A tyrosine on an exposed strand of the target, a bacterial PaaI family thioesterase, lay among the side chains of an 84-residue minibinder. Every structure and binding effect described here came from computation, not experiment.

Target sequence: MTSLVEELAAAKDAHDWAKFSEVIPYARFLGLELSEKDGELTTTMRYGEHLIGNPALPALHGGTLGALLESAAIYHLLCASDSLLLPKTITITIDYLRSAKARDTFARGVVTRRGRRVANVRVEAWQEDRTKPVAAALCHFLIVSPGEGDGASRPGPPLSAAPA

Starting binder: HRELTAEEYNERLIRRLRELIREHPDDPFVAEHAARNLAAALGEVEPAIDEAFADDDDDDGIVRVRITFDPDTGDVTVEIEILR

The predicted pose of the binder on its target:
């Protein structure tokens, strides 16, 4: 019997980013797809009617945009480390900048800080024009200690944090 | 004949999130992240977004939502601010 952790580990080891998101029920609900383009990891939230918040515009639900932003941040951290322990969200601050239309939405994150116990990720989401994001987030995570139920992995030296 | 209202869409989202949480009790992505989406959907986020963008002004209105999770108690706090 294969656990979610084992499925994620296998997908990560294979660099099968599409499989990485397919095994997560919440990602499937949101319609999330992970892909690598131009050396950057992109999370796509495929449009579905169930994601609508305001049908008069129409506009996507703010909570699901927040879910996209949080998911992109977490996926970026998981793909950049040797551990598959899920970071625990301490705070997510979301700025809704423009109405998000009923279409696909893209998100990319940048790790702005990665310490032993905390990580900060800045994420932007856009639709038609990446220079005009519909929303942005700053996410603060608690990184679970490797000895607290992981036991298998240690952090890799993946991406340099970019200062502001 | 009218399409569903914003409130009806929000209620459908809440219902589907609750079903997802119930169907996947051992999934950490569901237990933590879907629950935060549910908390946002139960709160005032959608009304705040509608208010901020109602003017059709293309250079105004940021809605800032801060969601804090207390890992010790499990409490979720949602704070909303409209910035102009």
């Amino acid at each position: 019997m294969t656990s979610l952790v084992e499925e994620l580990a296998a997908a990560k080891d294979a660099h099968d980013w599409a499989k990485f998101s397919e095994v997560i029920p919440y990602a499937r609900f949101l319609g999330l797809e992970l892909s690598e383009k131009d050396g950057e990891l992109t999370t796509t939230m495929r449009y579905g009617e169930h994601l609508i918040g305001n049908p008069a515009l129409p506009a996507l639900h703010g909570g699901t945009l927040g879910a996209l932003l949080e998911s992109a941040a977490i996926y970026h951290l998981l793909c950049a480390s040797d551990s598959l322990l899920l970071p625990k969200t301490i705070t997510i601050t979301i700025d809704y900048l423009r109405s998000a239309k009923a279409r696909d939405t893209f998100a990319r994150g940048v790790v702005t800080r990665r310490g032993r116990r905390v990580a900060n990720v800045r994420v932007e989401a856009w639709q038609e024009d990446r220079t005009k994001p519909v929303a942005a987030a700053l996410c603060h995570f608690l990184i679970v200690s490797p000895g607290e139920g992981d036991g298998a992995s240690r952090p890799g030296p993946p991406l340099s944090a970019a200062p502001a | 004949h009218r399409e569903l209202t914003a409130e009806e869409y929000n209620e459908r989202l809440i219902r589907r999130l609750r079903e997802l949480i119930r169907e996947h009790p051992d999934d950490p992505f569901v237990a933590e992240h879907a629950a935060r989406n549910l908390a946002a959907a139960l709160g005032e986020v959608e009304p705040a977004i509608d208010e901020a963008f109602a003017d059709d002004d293309d250079d105004d209105g940021i809605v800032r939502v801060r969601i804090t999770f207390d890992p010790d108690t499990g409490d979720v706090t949602v704070e909303i601010e409209i910035l102009r």

The binder's first two helices covered the target's Tyr26 and Phe29. Its third helix reached the strand tyrosine, Tyr96, and its first strand paired with the target's from Ile90 to Tyr96. All swaps below were in the binder.

## Candidate 1

When tyrosine replaced Phe29, alanine Ile62 and isoleucine Arg64, the binder was predicted to bind about equally well. Tyr29, in the second helix, exchanged the target's Leu4 and Leu8 for Ile74. The strand swaps gave up packing against target Leu97 and a salt bridge to Asp95, suggesting neither was essential. The starting design remained the current lead.

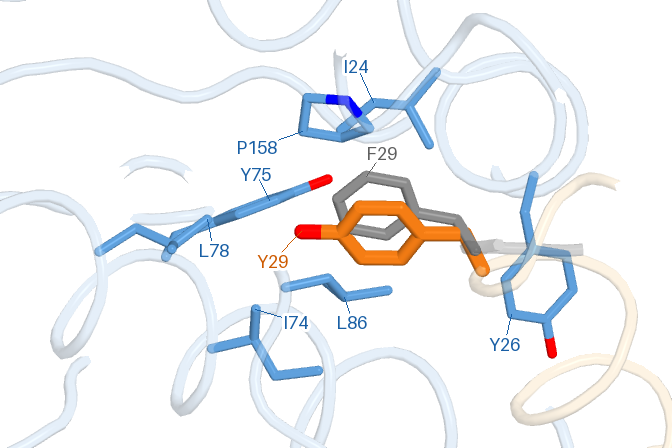
Tyrosine in place of Phe29 near target Ile24, Ile74 and Leu86, with the old side chain gray, the new one orange and the target blue. Only one of the repeated predictions is pictured each time, with dashes for its possible hydrogen bonds; the text follows the consensus of the predictions, so the two can differ.

## Candidate 2

With tyrosine in place of Arg36 and Val65, and lysine in place of Val63, predicted recognition of the target was poorer. Tyr36 lay against target Gly63, Gly66 and Ile94, but lacked arginine's salt bridge to Glu70. Lys63 kept its backbone pairing with target Tyr96 yet stopped packing against it. Either loss may have mattered.

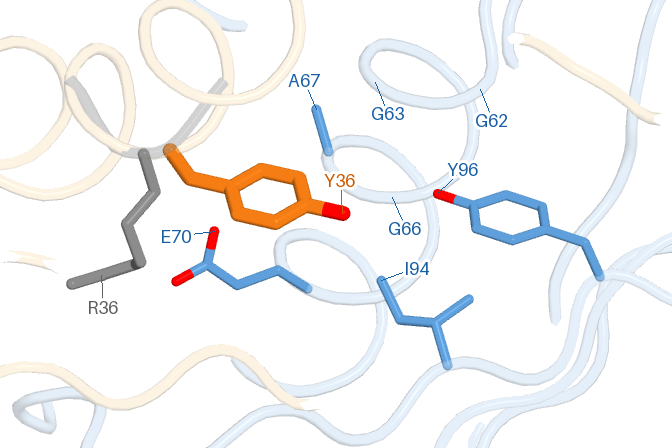
Tyrosine in place of Arg36, with target Gly63, Gly66, Glu70 and Ile94.

## Candidate 3

Isoleucine in place of Ala40, asparagine in place of Asp50 and threonine in place of Ile62 produced tighter predicted binding. Ile40, in the second helix, packed against target Gly63, which alanine had only grazed, plausibly filling space beside a residue with no side chain. Asn50 stayed against target Asn54 without the former hydrogen bond, and Thr62 kept isoleucine's partners. This became the current lead.

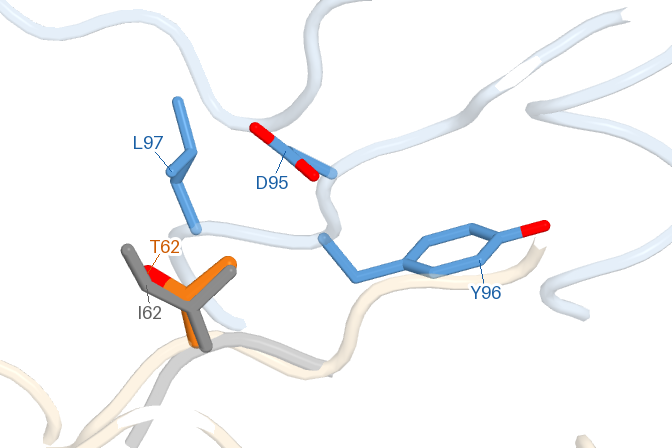
Threonine in place of Ile62, beside target Asp95, Tyr96 and Leu97.

## Candidate 4

With tyrosine installed in place of His24 and His33, and arginine in place of Ile67, the design proved a superior binder in the model. Tyr24 added a hydrogen bond to target Arg28. Tyr33 lay among target Tyr26, Ile74 and Leu86, its hydroxyl apparently reaching the backbone of Pro87. From the strand, Arg67 took over the salt bridge to target Glu70 from the binder's Arg36. All three swaps were carried forward.

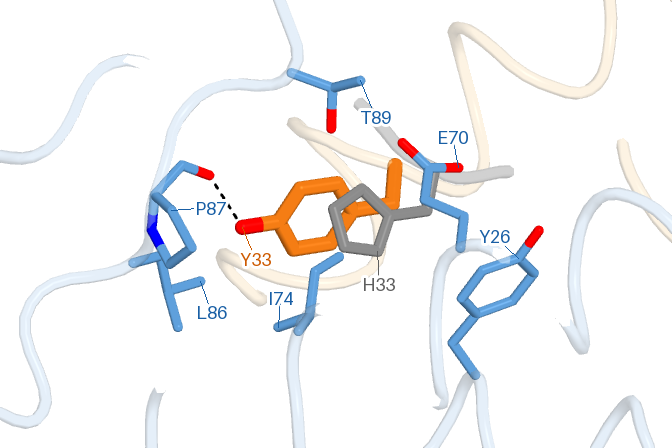
Tyrosine in place of His33, among target Tyr26, Ile74, Leu86 and Pro87.

## Candidate 5

Against the current lead, a variant with phenylalanine in place of Leu20, tyrosine in place of Phe53, glutamate in place of Ala54 and isoleucine in place of Val65 ranked lower for predicted binding. Phe20 and Ile65 kept their partners, Tyr53 added a hydrogen bond to target Tyr96's backbone, and Glu54 made no lasting contact. These contacts did not explain the decline.

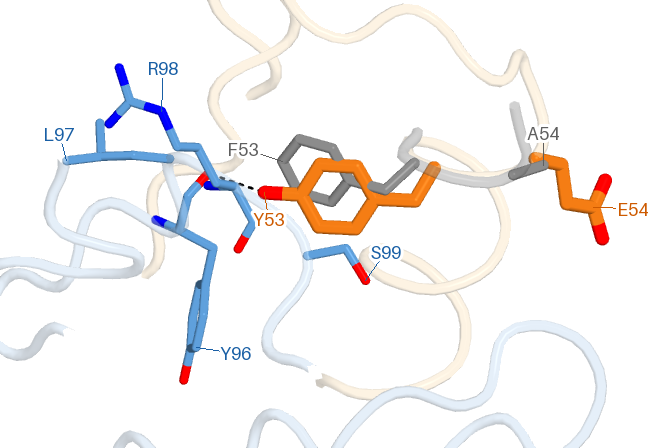
Tyrosine in place of Phe53 and glutamate in place of Ala54, near target Tyr96, Leu97 and Arg98.

## Candidate 6

When valine replaced Pro28, leucine Phe29 and lysine Arg66, the binder was predicted to bind worse. Val28 left the target's Leu4 and Leu86, and Leu29 no longer reached Leu8, Leu78 or Leu86. The binder's Tyr33 also lost target Leu86 and Pro87, while Lys66 still met Thr91. Thinner coverage of this hydrophobic patch was the likely cost.

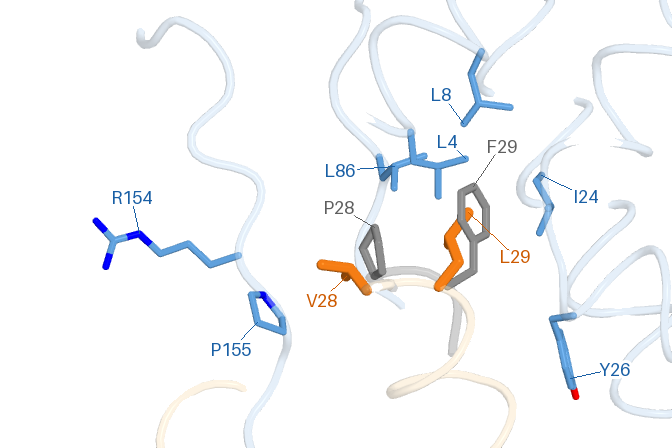
Leucine in place of Phe29 and valine in place of Pro28, near target Leu4, Leu8, Ile24 and Leu86.

## Candidate 7

In the variant with alanine in place of Glu32, lysine in place of Glu46 and aspartate in place of Phe53, modelled recognition was far poorer. None of the new residues held a contact, and the binder shifted. Gone were the salt bridge to target Lys88, the contacts with His61 and Gly62, and the ring against Tyr96, Leu97 and Arg98. A small charged side chain seemed ill suited to replace that ring, though the blame could not be divided.

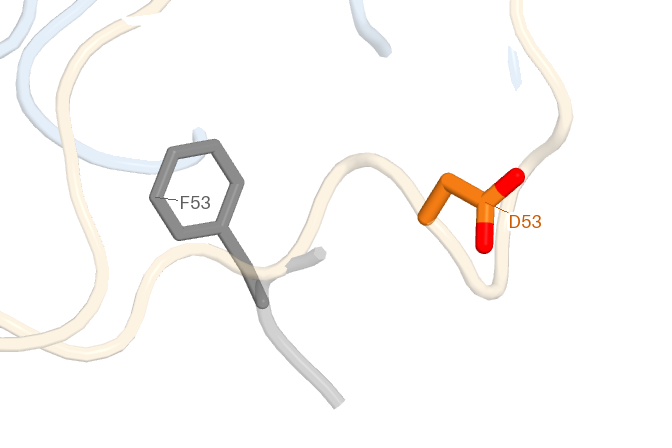
Aspartate in place of Phe53, with the old binder laid onto the new pose and no target residue close enough to draw.

## Candidate 8

Glutamate in place of Pro28, with threonine in place of Val63 and Pro71, produced weaker predicted binding. Glu28 kept target Leu86 but lost Leu4, Thr63 retained only backbone pairing with Tyr96, and Thr71 came away from Ile90. Each swap made a nonpolar contact point more polar, which probably eroded the packing.

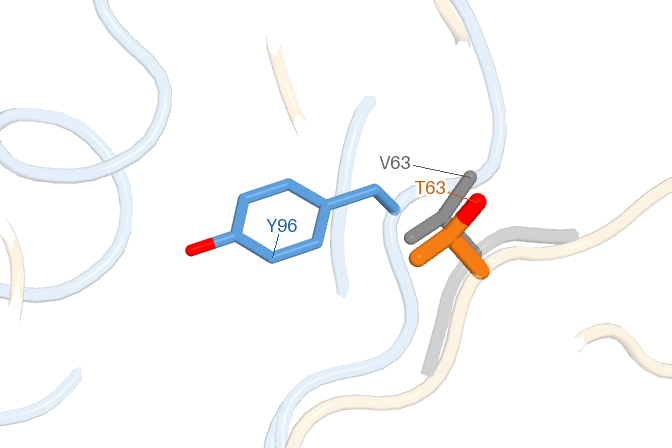
Threonine in place of Val63, beside target Tyr96.

## Candidate 9

With leucine in place of Asn37 and Pro71, and glutamine in place of Glu46 and Phe69, the design emerged as a superior predicted binder. Leu37 traded hydrogen bonds for packing against target Tyr26 and Gly63. Gln46, whose amide can both donate and accept, added a hydrogen bond to target His61 and touched Gly53. Gln69 kept only its backbone pairing with target Ile90, while Leu71 extended from Ile90 to Leu142. The set became the current lead.

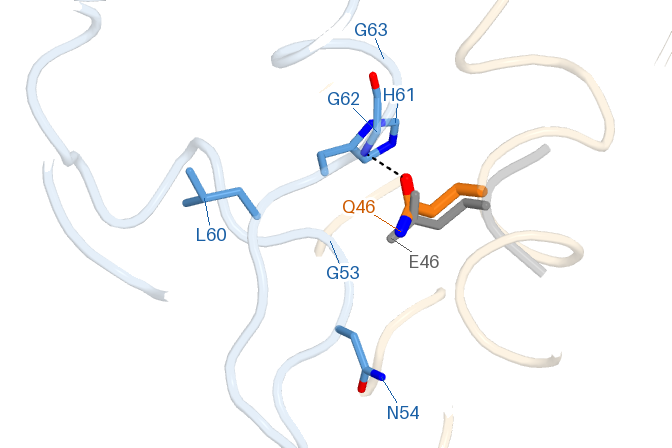
Glutamine in place of Glu46, near target Gly53, His61 and Gly62.

## Candidate 10

A variant with tryptophan in place of Val63 and Asp72, and tyrosine in place of Gln69, ranked below the current lead for predicted binding. Trp63 still met target Tyr96, Tyr69 added Thr89, and Trp72 reached Pro155 and Gly156. However, the binder's Gln46 lost its hydrogen bond to target His61, so the added bulk may have disturbed the fit elsewhere.

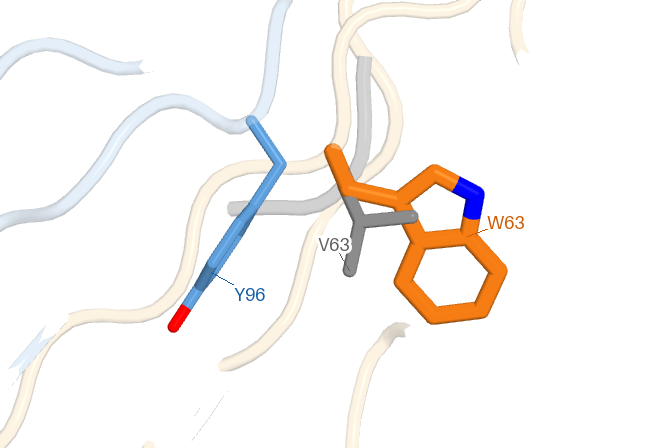
Tryptophan in place of Val63, beside target Tyr96.

## Candidate 11

When histidine replaced Tyr33, valine Leu37 and glutamate Gln46, the binder was expected to bind worse. Val37 kept leucine's partners, but the two reversions removed the hydrogen bonds to the target's Pro87 backbone and His61. This supported the value of Tyr33 and Gln46 without separating them.

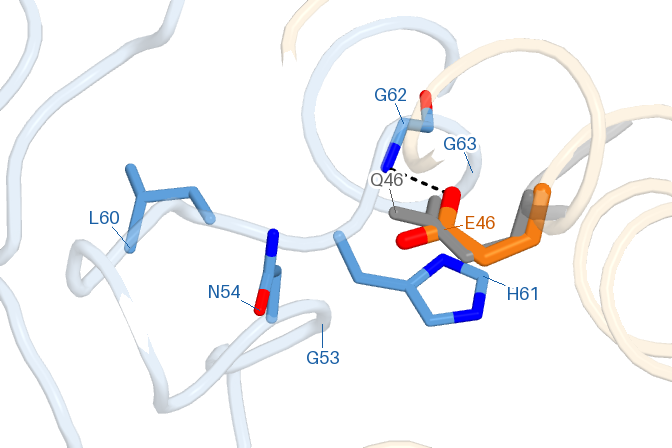
Glutamate in place of Gln46, near target Gly53, His61 and Gly62.

## Candidate 12

With tyrosine in place of Phe29, lysine in place of Ala34, and leucine in place of Val65 and Arg67, predicted recognition was poorer. The binder moved, carrying Tyr29 from the hydrophobic patch to target Pro155, Gly156 and Pro157. Lys34 lost target Tyr26 and Leu67 lost the Glu70 salt bridge, while Leu65 stayed paired with Ile94. Since Tyr29 had been tolerated earlier, the other swaps seemed likelier causes.

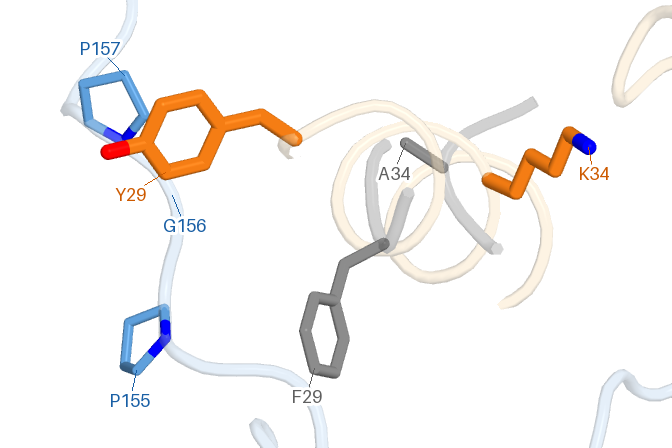
Tyrosine in place of Phe29 and lysine in place of Ala34, with target Pro155, Gly156 and Pro157 and the old binder laid onto the new pose.

## Candidate 13

Alanine in place of Glu11, glycine in place of Asp56 and threonine in place of Arg66 left predicted binding essentially unaltered. The first two positions had little or no target contact either way. Thr66 exchanged packing against target Thr91 for a hydrogen bond to Thr93, apparently a fair trade. The current lead stood.

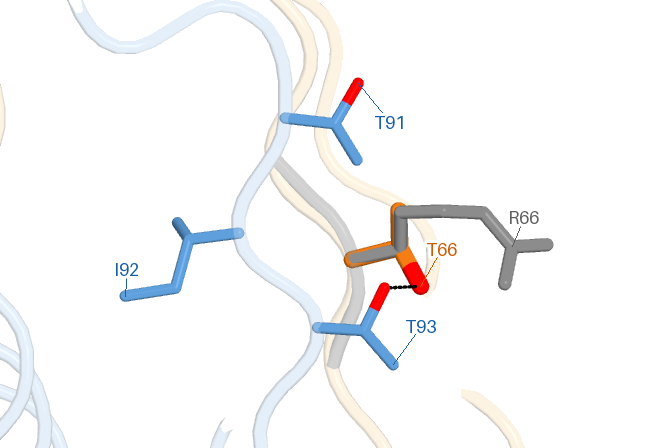
Threonine in place of Arg66, beside target Thr91, Ile92 and Thr93.

## Candidate 14

With arginine in place of Leu13, glutamate in place of Tyr33 and methionine in place of Ala34, the design proved a far inferior binder in the model. Arg13, in the first helix, hydrogen-bonded to the backbone of target His50 and Ile52 but lost Thr64. Met34 still met target Tyr26, whereas Glu33 only brushed it and lost Ile74, Leu86 and Pro87. Placing charges against largely nonpolar surfaces was the probable cost.

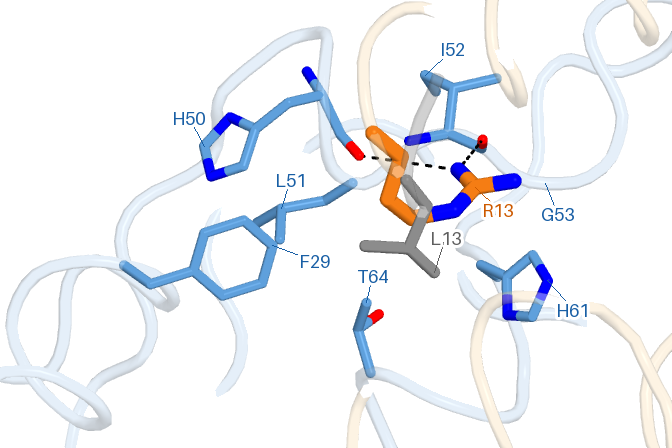
Arginine in place of Leu13, among target Phe29, His50, Ile52, His61 and Thr64.

## Candidate 15

A variant with phenylalanine in place of Tyr9, glutamine in place of Arg16 and tyrosine in place of Phe29 ranked about level with the current lead for predicted binding. Phe9 kept its packing without the hydrogen bond to target Glu49, and Gln16 lost His50, suggesting both contacts were dispensable. Tyr29 still covered target Leu4, Ile24 and Leu86. The swaps were not retained.

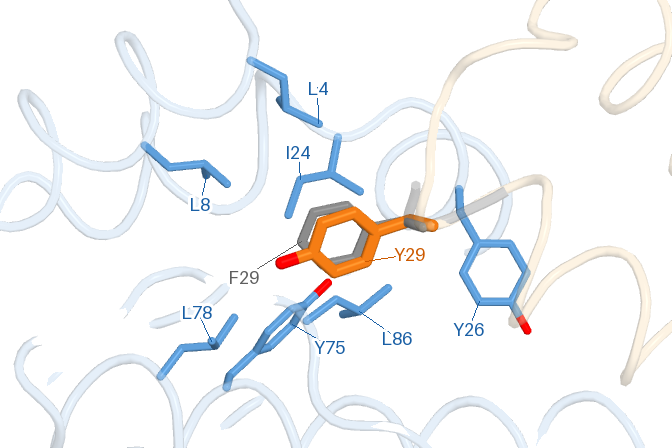
Tyrosine in place of Phe29, near target Leu4, Ile24 and Leu86.

## The resulting design

Candidate 9 was the best overall, with a confidently modelled interface and far better predicted binding than the start. It carried Tyr24, Tyr33, Leu37, Ile40, Gln46, Asn50, Thr62, Arg67, Gln69 and Leu71.

Final binder: HRELTAEEYNERLIRRLRELIREYPDDPFVAEYAARLLAIALGEVQPAINEAFADDDDDDGTVRVRRTQDLDTGDVTVEIEILR

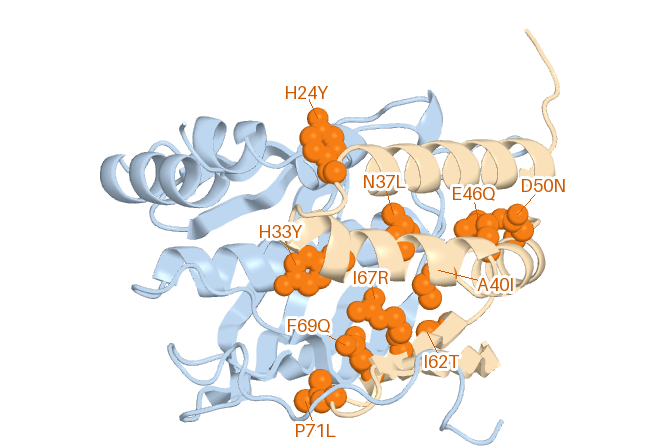
The final complex, target pale blue and binder pale orange, with side chains that differ from the start as orange spheres.

## What the predictions favored

Because swaps came in groups, these preferences were inferences. The predictions favored backbone pairing with target Ile90 through Tyr96, with the binder's Val63, Val65 and Phe53 around Tyr96 and Leu71 against Ile90 and Leu142. On the target's helical surface, they favored Pro28 and an aromatic ring at binder position 29 over Leu4, Ile24 and Leu86, tyrosine at 33 reaching Pro87, and leucines at 13 and 37 against the target's Phe29 and Tyr26, respectively. The preferred polar contacts ran from the binder's Gln46 to His61 and Gly62, and from its Arg67 to Glu70.

Binder positions 9, 11, 16, 56, 62, 64 and 66 appeared tolerant. The changes to avoid, as far as the models showed, were charges at nonpolar or aromatic positions 13, 33, 34 and 53, lysine at 46, polar residues at 28 and 63, and extra bulk along the paired strand.